Student: A leucine at the very end of the target's sequence lies in the binding site, near a lysine-rich strand. The target is an HMA domain-containing protein: MEENNMKKKFKLQDLDCANCAAKMEEAIKKIEGVSDATVSFMAQKMTIEADDSRFDEIMKEVVSVCRKVEPDCVILL

The starting binder is an antibody Fv: VH: QVQLVQSGAEVKKPGASVKVSCKASGYGSFFYLINWVRQAPGQGLEWMGWIVIIYDTTDYAQKVQGRVTMTADTSTSTAYMDLRSLRSDDTAVYYCARIPDDEDDIDDHVWGQGTTVTVSS VL: DIVMTQTPLSLSVTPGQPASISCKSSQSLLDSDDKTYLYWYLQKPGQPPQLLIYEVSNRFSGVPDRFSGSGSGTDFTLKISRVEAEDVGIYYCMQMFKNRLTFGQGTKVEIK

The two are predicted to dock like this:
């Protein structure tokens, strides 16, 4: 069975540090089901490519790991 | 596809508070950014703010800052808008709306049916 | 907050004739992501607003092709090539720059 990936873009609010963006990106890439991620400090955006069938579950974990890196940053879902 | 179902009509006295609910259903996601918009009789649309349900994080319109509190219950995918110190000019239909900012998600665009709040002596 | 100004505030249109509604914002709605956050809604009596046009010129699903949007920066236009009876209602432009929303005053369109 071929896995289908979904790619979605999200705006970020209050991402205040480029190093934090890099840490968030690295943490997101380690999540099971995520095939790619980018977090752009300059654009205040992230892109997640992940397993379509588990996308809501994966995004819940994305929120959790990002809060550990930057508690004040909000992913605008 | 997402549906937004709001609580029923309310009649209030000046000085009271009202809490309107907005339940997202028909979709598996509970992370939605939900906007609140009101419309006084015969008047235009006025944005009140939004809440990101999973964060319980809000942004309020300046005009209602200090009188409104938006909250959420992620376990039931329900957003709430609590408006305090009601005045007669708060009489309006109150809407919740999912308004995606990306065209890939635009088919998730939806408004609730509206909740009529009447504030009268 | 960004002010949205619609003109005219009221239109009476002969059926089958075109209509045009102008919307001007107090600042550019073009964001750094190269998107322009301008939207058009129609509200029929007793109903919630319904989306017609997103991001200046894209028709929402199910919206007839007689509706078109155009513009850039601060100046935007909604056109109805041939007004039909079902098009009666109040039209709003809305901006969502940086996820803070404001609406124009509305334009009432009616058949004469």

How do they meet?

Tutor: All structures here are computed, and each verdict on binding comes from a prediction about the interface, not a measurement. Numbering is sequential along each chain; binder residues are marked heavy or light, and the rest are the target's.

That leucine, Leu77, makes backbone hydrogen bonds with heavy Leu33 and heavy Arg98. Heavy-chain aromatics cover the surrounding surface, while binder aspartates pair with Lys8, Lys11 and Lys45. Each trial starts from the best design so far and is compared with it.

Student: What happens with light p.Asp33Trp and light p.Asn99Asp?

Tutor: Computed binding goes down. Light Asp33 forms a salt bridge with Lys45 that tryptophan cannot make, while light Asn99 only grazes Lys11 and Leu76. The missing charge may matter, but the variant cannot be placed reliably.

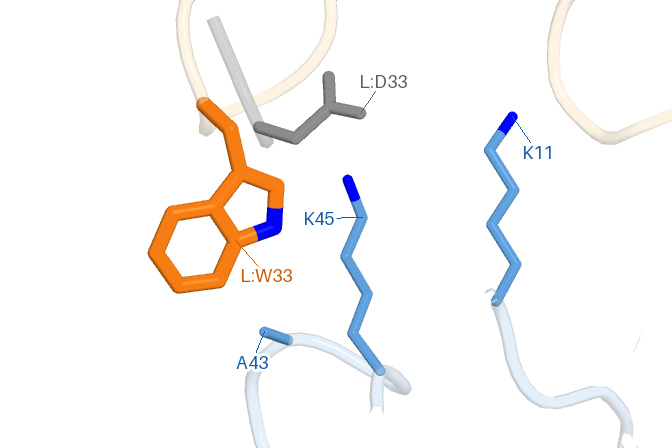
Light p.Asp33Trp is overlaid on the earlier pose, with the old side chain gray, the new one orange, and target Lys11, Ala43 and Lys45 blue. Each close-up shows one of several predicted models, with close polar atoms joined by dashes; the text goes by what most predictions agree on, which may be fewer bonds.

Student: And heavy p.Tyr55Glu with light p.Met96Gln?

Tutor: Predicted affinity is about the same, so neither is kept. Like the tyrosine, glutamate lies against Val63, Val74 and Ile75 and hydrogen-bonds to the Ile75 backbone. Neither residue at light 96 steadily touches the target.

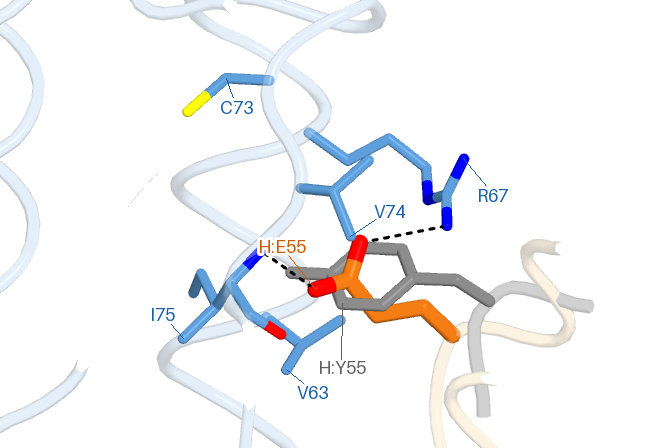
Heavy p.Tyr55Glu is shown with Val63, Arg67, Val74 and Ile75.

Student: What about heavy p.Val52Thr and light p.Tyr37Leu?

Tutor: Computed binding holds level, and the starting design stays. Heavy 52 moves from Leu77 to Leu76, and light 37 loses its hydrogen bond to Lys11. The binder shifts, and new contacts with Phe10, Phe55 and Asp56 may compensate.

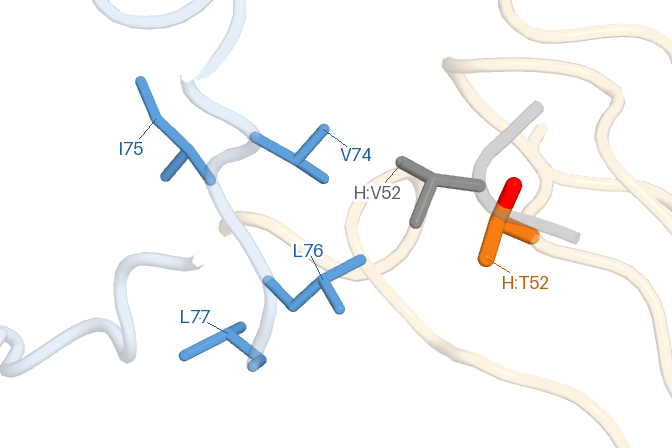
Heavy p.Val52Thr appears beside Leu76 and Leu77.

Student: How do heavy p.Tyr55Asp and heavy p.Asp101Arg fare?

Tutor: They bring a large predicted loss. A broadly packed ring goes, and a positive residue replaces the acidic partner of Lys11. Repulsion is plausible, though there is no dependable pose to support it.

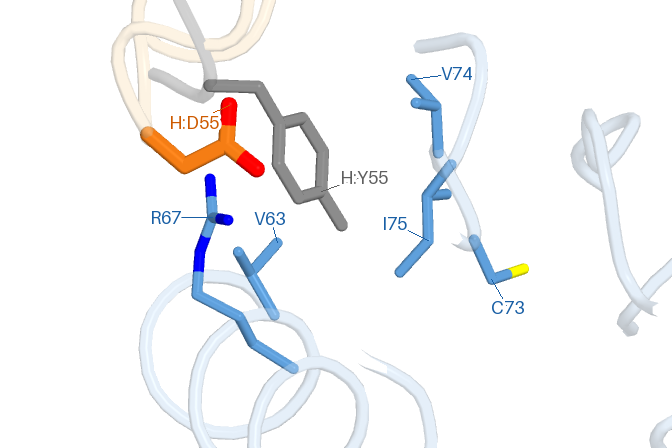
Heavy p.Tyr55Asp is drawn with Val63, Arg67 and Ile75.

Student: What of heavy p.Trp50Gln with heavy p.Ile54Trp?

Tutor: Predicted affinity is much lower. Originally, heavy Trp50 rests on Gln13 and Leu76, and heavy Ile54 on Lys60. The new arrangement is uncertain, so lost packing and crowding are only guesses.

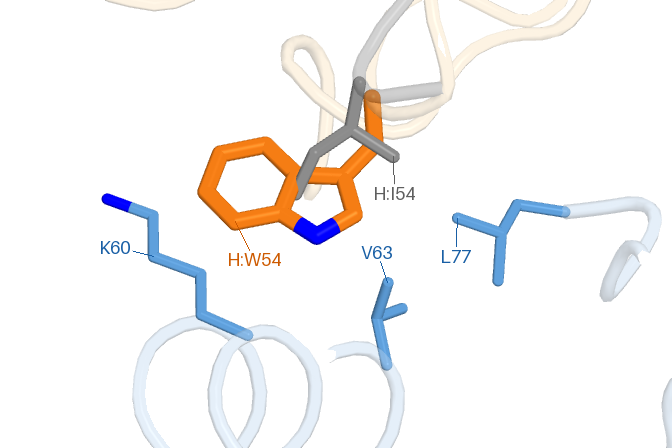
Heavy p.Ile54Trp appears with Lys60, Val63 and Leu77.

Student: And heavy p.Asp102Ser with light p.Met96Asp?

Tutor: This is a large predicted gain, and both changes carry forward. Heavy 102 only brushes Lys9 before and after. Light 96, previously without a steady contact, now makes a salt bridge and a backbone hydrogen bond with Lys11. Elsewhere, heavy Tyr32 engages Asp56 and Leu77, while light Tyr37 loses its hydrogen bond to Lys11. An acid suits lysine's positive charge, but the credit belongs to the pair.

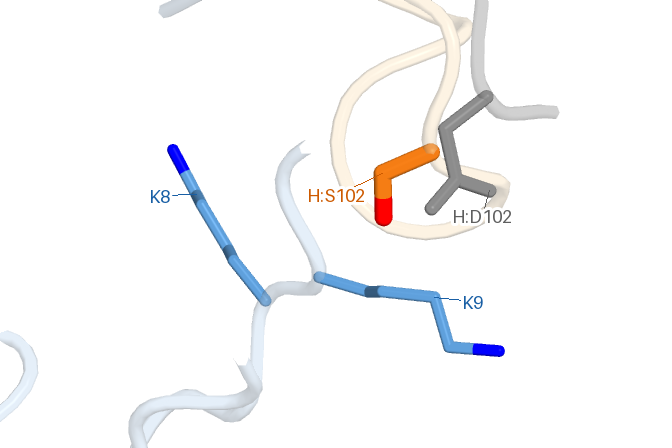
Heavy p.Asp102Ser is shown near Lys8 and Lys9.

Student: What comes of heavy p.Asp101His and light p.Tyr37Glu?

Tutor: Computed binding goes up, making this the best design so far. Heavy 101 gives up its salt bridge to Lys11 but now lies against both Lys11 and Leu76, and light Glu37 supplies a replacement bridge. Heavy Ser102 and heavy Asp104 also gain hydrogen bonds to the Lys9 backbone. The exchange seems to preserve charge pairing while adding packing.

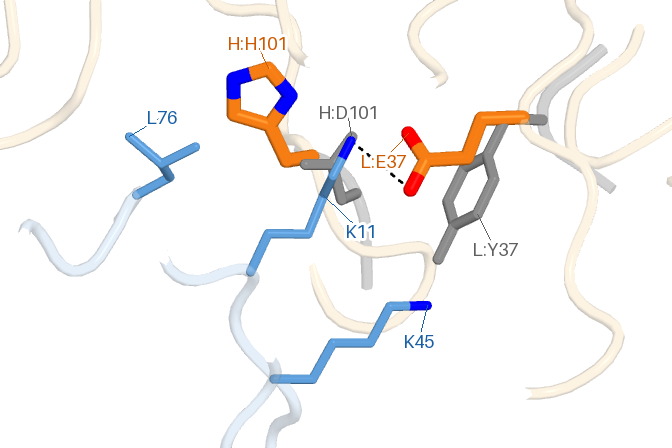
Heavy p.Asp101His and light p.Tyr37Glu appear with Lys11, Lys45 and Leu76.

Student: How about light p.Ser32Gly with light p.Asn99Phe?

Tutor: Predicted affinity is essentially unchanged, and neither is adopted. Glycine drops serine's hydrogen bond to the Met42 backbone. Phenylalanine keeps contact with Leu76 and trades hydrogen bonds to Lys11 and Gln13 for packing against Lys11, perhaps an even exchange.

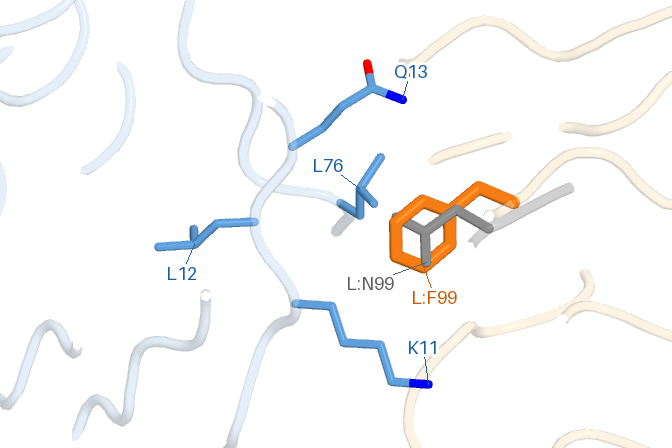
Light p.Asn99Phe is drawn with Lys11, Gln13 and Leu76.

Student: And heavy p.Thr57Phe with heavy p.Ser102Glu?

Tutor: The result is a predicted loss. Heavy 57 touches Val74 either way. Glutamate gains packing and a salt bridge to Lys45, but forfeits serine's hydrogen bond to the Lys9 backbone, and light Asn99 loses its bond to Gln13. Those losses may outweigh the new charge pair.

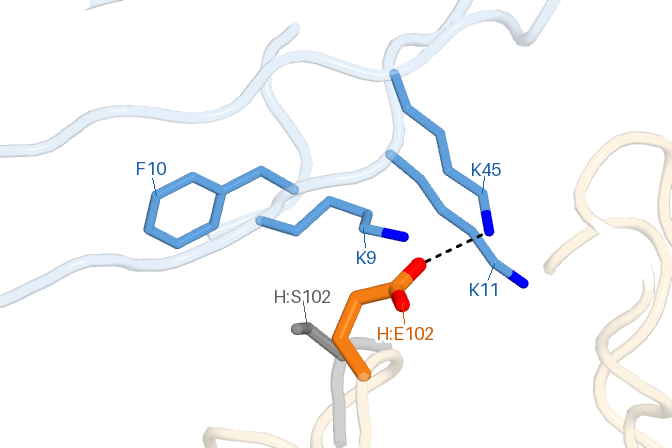
Heavy p.Ser102Glu appears among Lys9, Phe10, Lys11 and Lys45.

Student: What do heavy p.Val52Ile and light p.Asp33Glu do?

Tutor: They leave computed binding about where it is, so neither stays. Heavy 52 switches from Val74 to Leu76. The longer acid at light 33 still bridges Lys9 and Lys45, suggesting some freedom in length there.

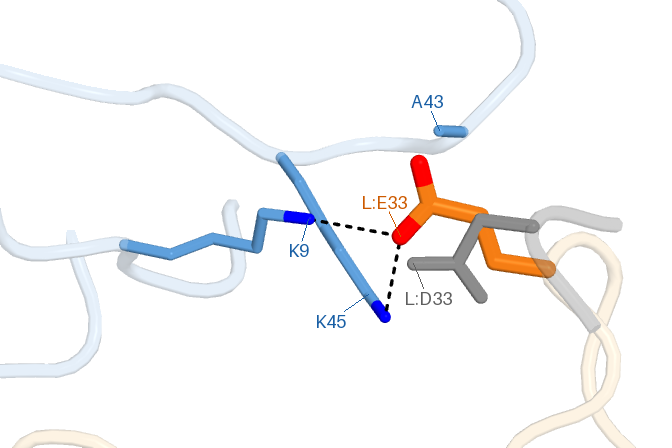
Light p.Asp33Glu is shown with Lys9, Ala43 and Lys45.

Student: What about heavy p.Val52Thr with heavy p.Tyr55Gln?

Tutor: Predicted affinity is lower. Threonine scarcely reaches Val74, where valine sits snugly. Glutamine hydrogen-bonds to the backbone of Cys73 and Ile75 but lacks the ring's packing against Arg67 and Ile75. Thinner coverage of this largely nonpolar patch may be responsible.

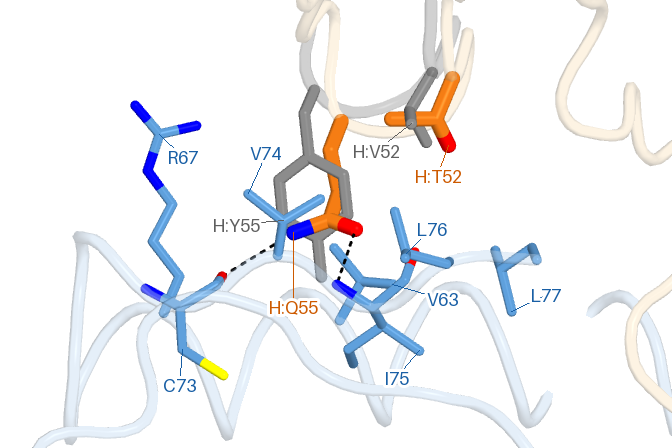
Heavy p.Tyr55Gln and heavy p.Val52Thr appear with Val63, Arg67 and Cys73 through Leu77.

Student: And heavy p.Tyr32Thr with heavy p.Tyr55Glu?

Tutor: Computed binding goes down. Threonine still touches Leu77 but loses the hydrogen bond to Asp56. Glutamate gives up packing against Arg67 and Ile75, and its new salt bridge to Arg67 apparently cannot cover the combined cost.

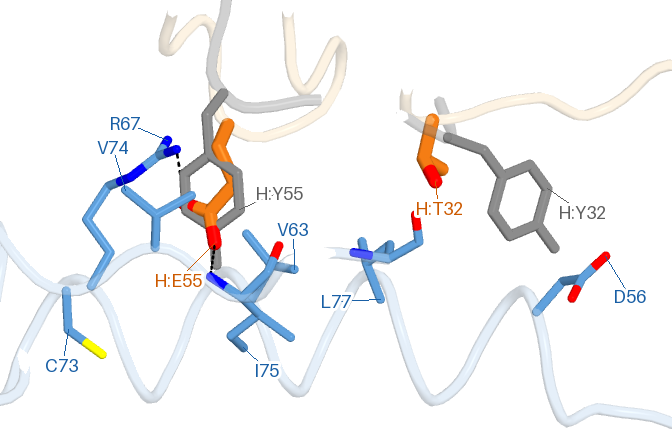
Heavy p.Tyr55Glu and heavy p.Tyr32Thr are drawn with Asp56, Arg67, Ile75 and Leu77.

Student: How do heavy p.Tyr55Val and light p.Asp96Glu turn out?

Tutor: There is a large predicted loss. Valine retains only the Arg67 contact, leaving Val63, Val74 and Ile75. Light Glu96 keeps the salt bridge to Lys11 without the backbone hydrogen bond. Either change could contribute.

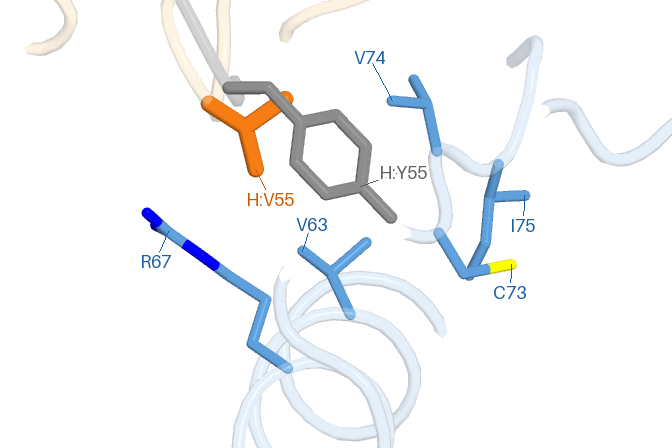
Heavy p.Tyr55Val is shown with Val63, Arg67, Val74 and Ile75.

Student: What follows from heavy p.Trp50Ile and heavy p.Thr57Leu?

Tutor: Computed binding goes down sharply. Heavy 50 lets go of Gln13 and Leu76, and heavy 57 of Val74. The binder shifts, breaking the backbone bond between heavy Leu33 and Leu77. Both replacements are hydrophobic, so shape probably matters as well.

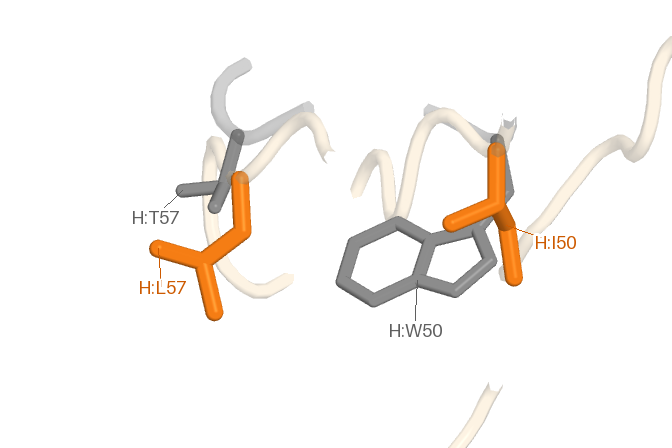
Heavy p.Trp50Ile and heavy p.Thr57Leu appear with the old binder overlaid on the new pose, and no target residue near enough to draw.

Student: And heavy p.Tyr32Val with heavy p.Ser102Asp?

Tutor: Predicted affinity is far lower. Valine loses the Asp56 hydrogen bond and most contact with Leu77. Aspartate forms a salt bridge with Lys9, but light Asp33 loses its own, and heavy 102 and 104 no longer bond to that lysine's backbone. Holding the backbone may be worth more here than added charge, though this trial cannot separate the changes.

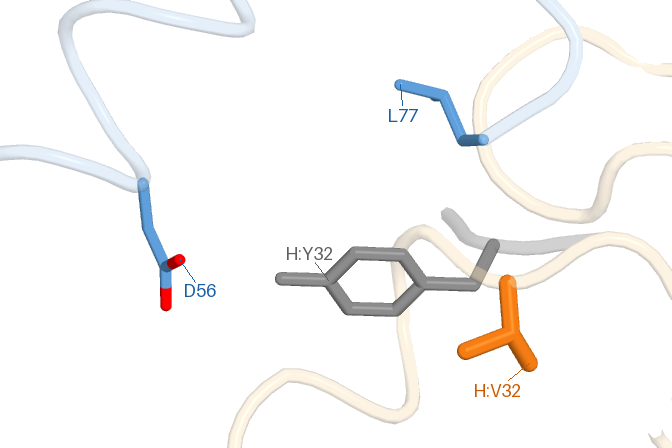
Heavy p.Tyr32Val is drawn beside Asp56 and Leu77.

Student: What about heavy p.Tyr55Glu with light p.Asn99Phe?

Tutor: Together they give a large predicted loss. Glutamate again exchanges some packing for a bridge to Arg67, phenylalanine removes hydrogen bonds to Lys11 and Gln13, and heavy Tyr32 loses its bond to Asp56. Each change also occurs in an earlier neutral pair, and the contacts do not clearly explain so steep a drop.

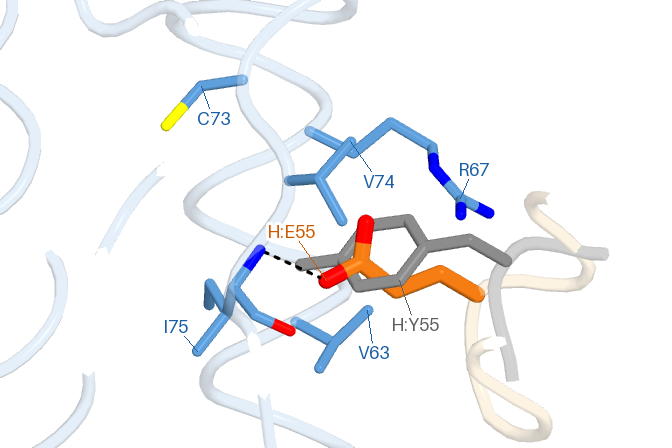
Heavy p.Tyr55Glu appears with Val63, Arg67, Val74 and Ile75.

Student: And heavy p.Arg98Val with light p.Asp96Glu?

Tutor: Computed binding goes down. Heavy 98 loses its hydrogen bond to the Leu77 backbone, light 96 leaves Lys11, and the binder settles differently. The original residues may help fix its position.

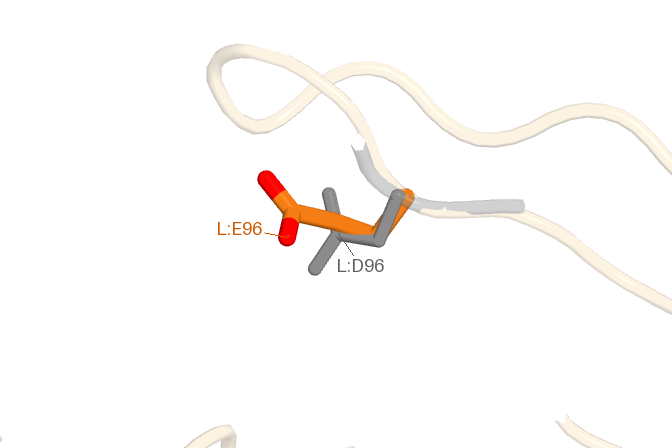
Light p.Asp96Glu is shown with the old binder overlaid on the new pose, and no target residue within drawing range.

Student: Which design comes out best overall?

Tutor: The one carrying heavy p.Asp101His, heavy p.Asp102Ser, light p.Tyr37Glu and light p.Met96Asp. Its predicted affinity is far higher than the starting design's, and its interface is modelled with confidence. Its sequence is: VH: QVQLVQSGAEVKKPGASVKVSCKASGYGSFFYLINWVRQAPGQGLEWMGWIVIIYDTTDYAQKVQGRVTMTADTSTSTAYMDLRSLRSDDTAVYYCARIPHSEDDIDDHVWGQGTTVTVSS VL: DIVMTQTPLSLSVTPGQPASISCKSSQSLLDSDDKTELYWYLQKPGQPPQLLIYEVSNRFSGVPDRFSGSGSGTDFTLKISRVEAEDVGIYYCMQDFKNRLTFGQGTKVEIK

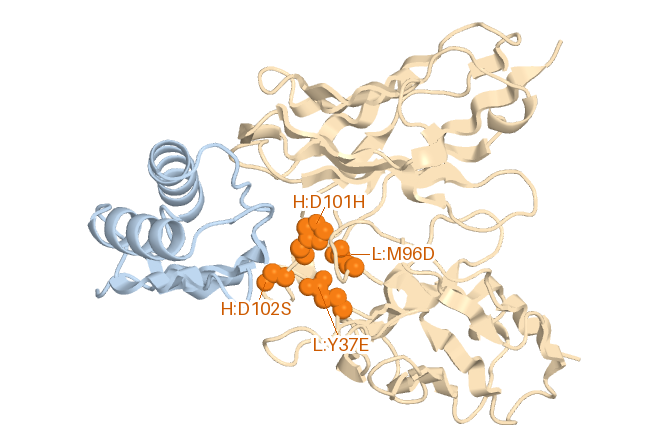
The whole final complex has the target pale blue and the binder pale orange, with side chains that differ from the start as orange spheres.

Student: So what does this target want from a binder?

Tutor: The predictions favor well-placed acids facing the lysines: light Asp96 and light Glu37 at Lys11, either acid at light 33 for Lys9 and Lys45, and heavy Asp105, never varied, at Lys8. Alongside them, they favor histidine packing at heavy 101 and a small hydrogen-bonding serine at heavy 102.

Around the target's last strand and nearby helix, they favor aromatics: heavy Trp50 on Leu76, heavy Tyr55 across Val63, Arg67, Val74 and Ile75, and heavy Tyr32 reaching Asp56 and Leu77. Heavy Leu33 and heavy Arg98 hold the Leu77 backbone.

Because the changes come in pairs, these individual preferences are inferences. The predictions generally disfavor shrinking those aromatics, lengthening light Asp96, or adding a salt bridge at the expense of packing or backbone hydrogen bonds.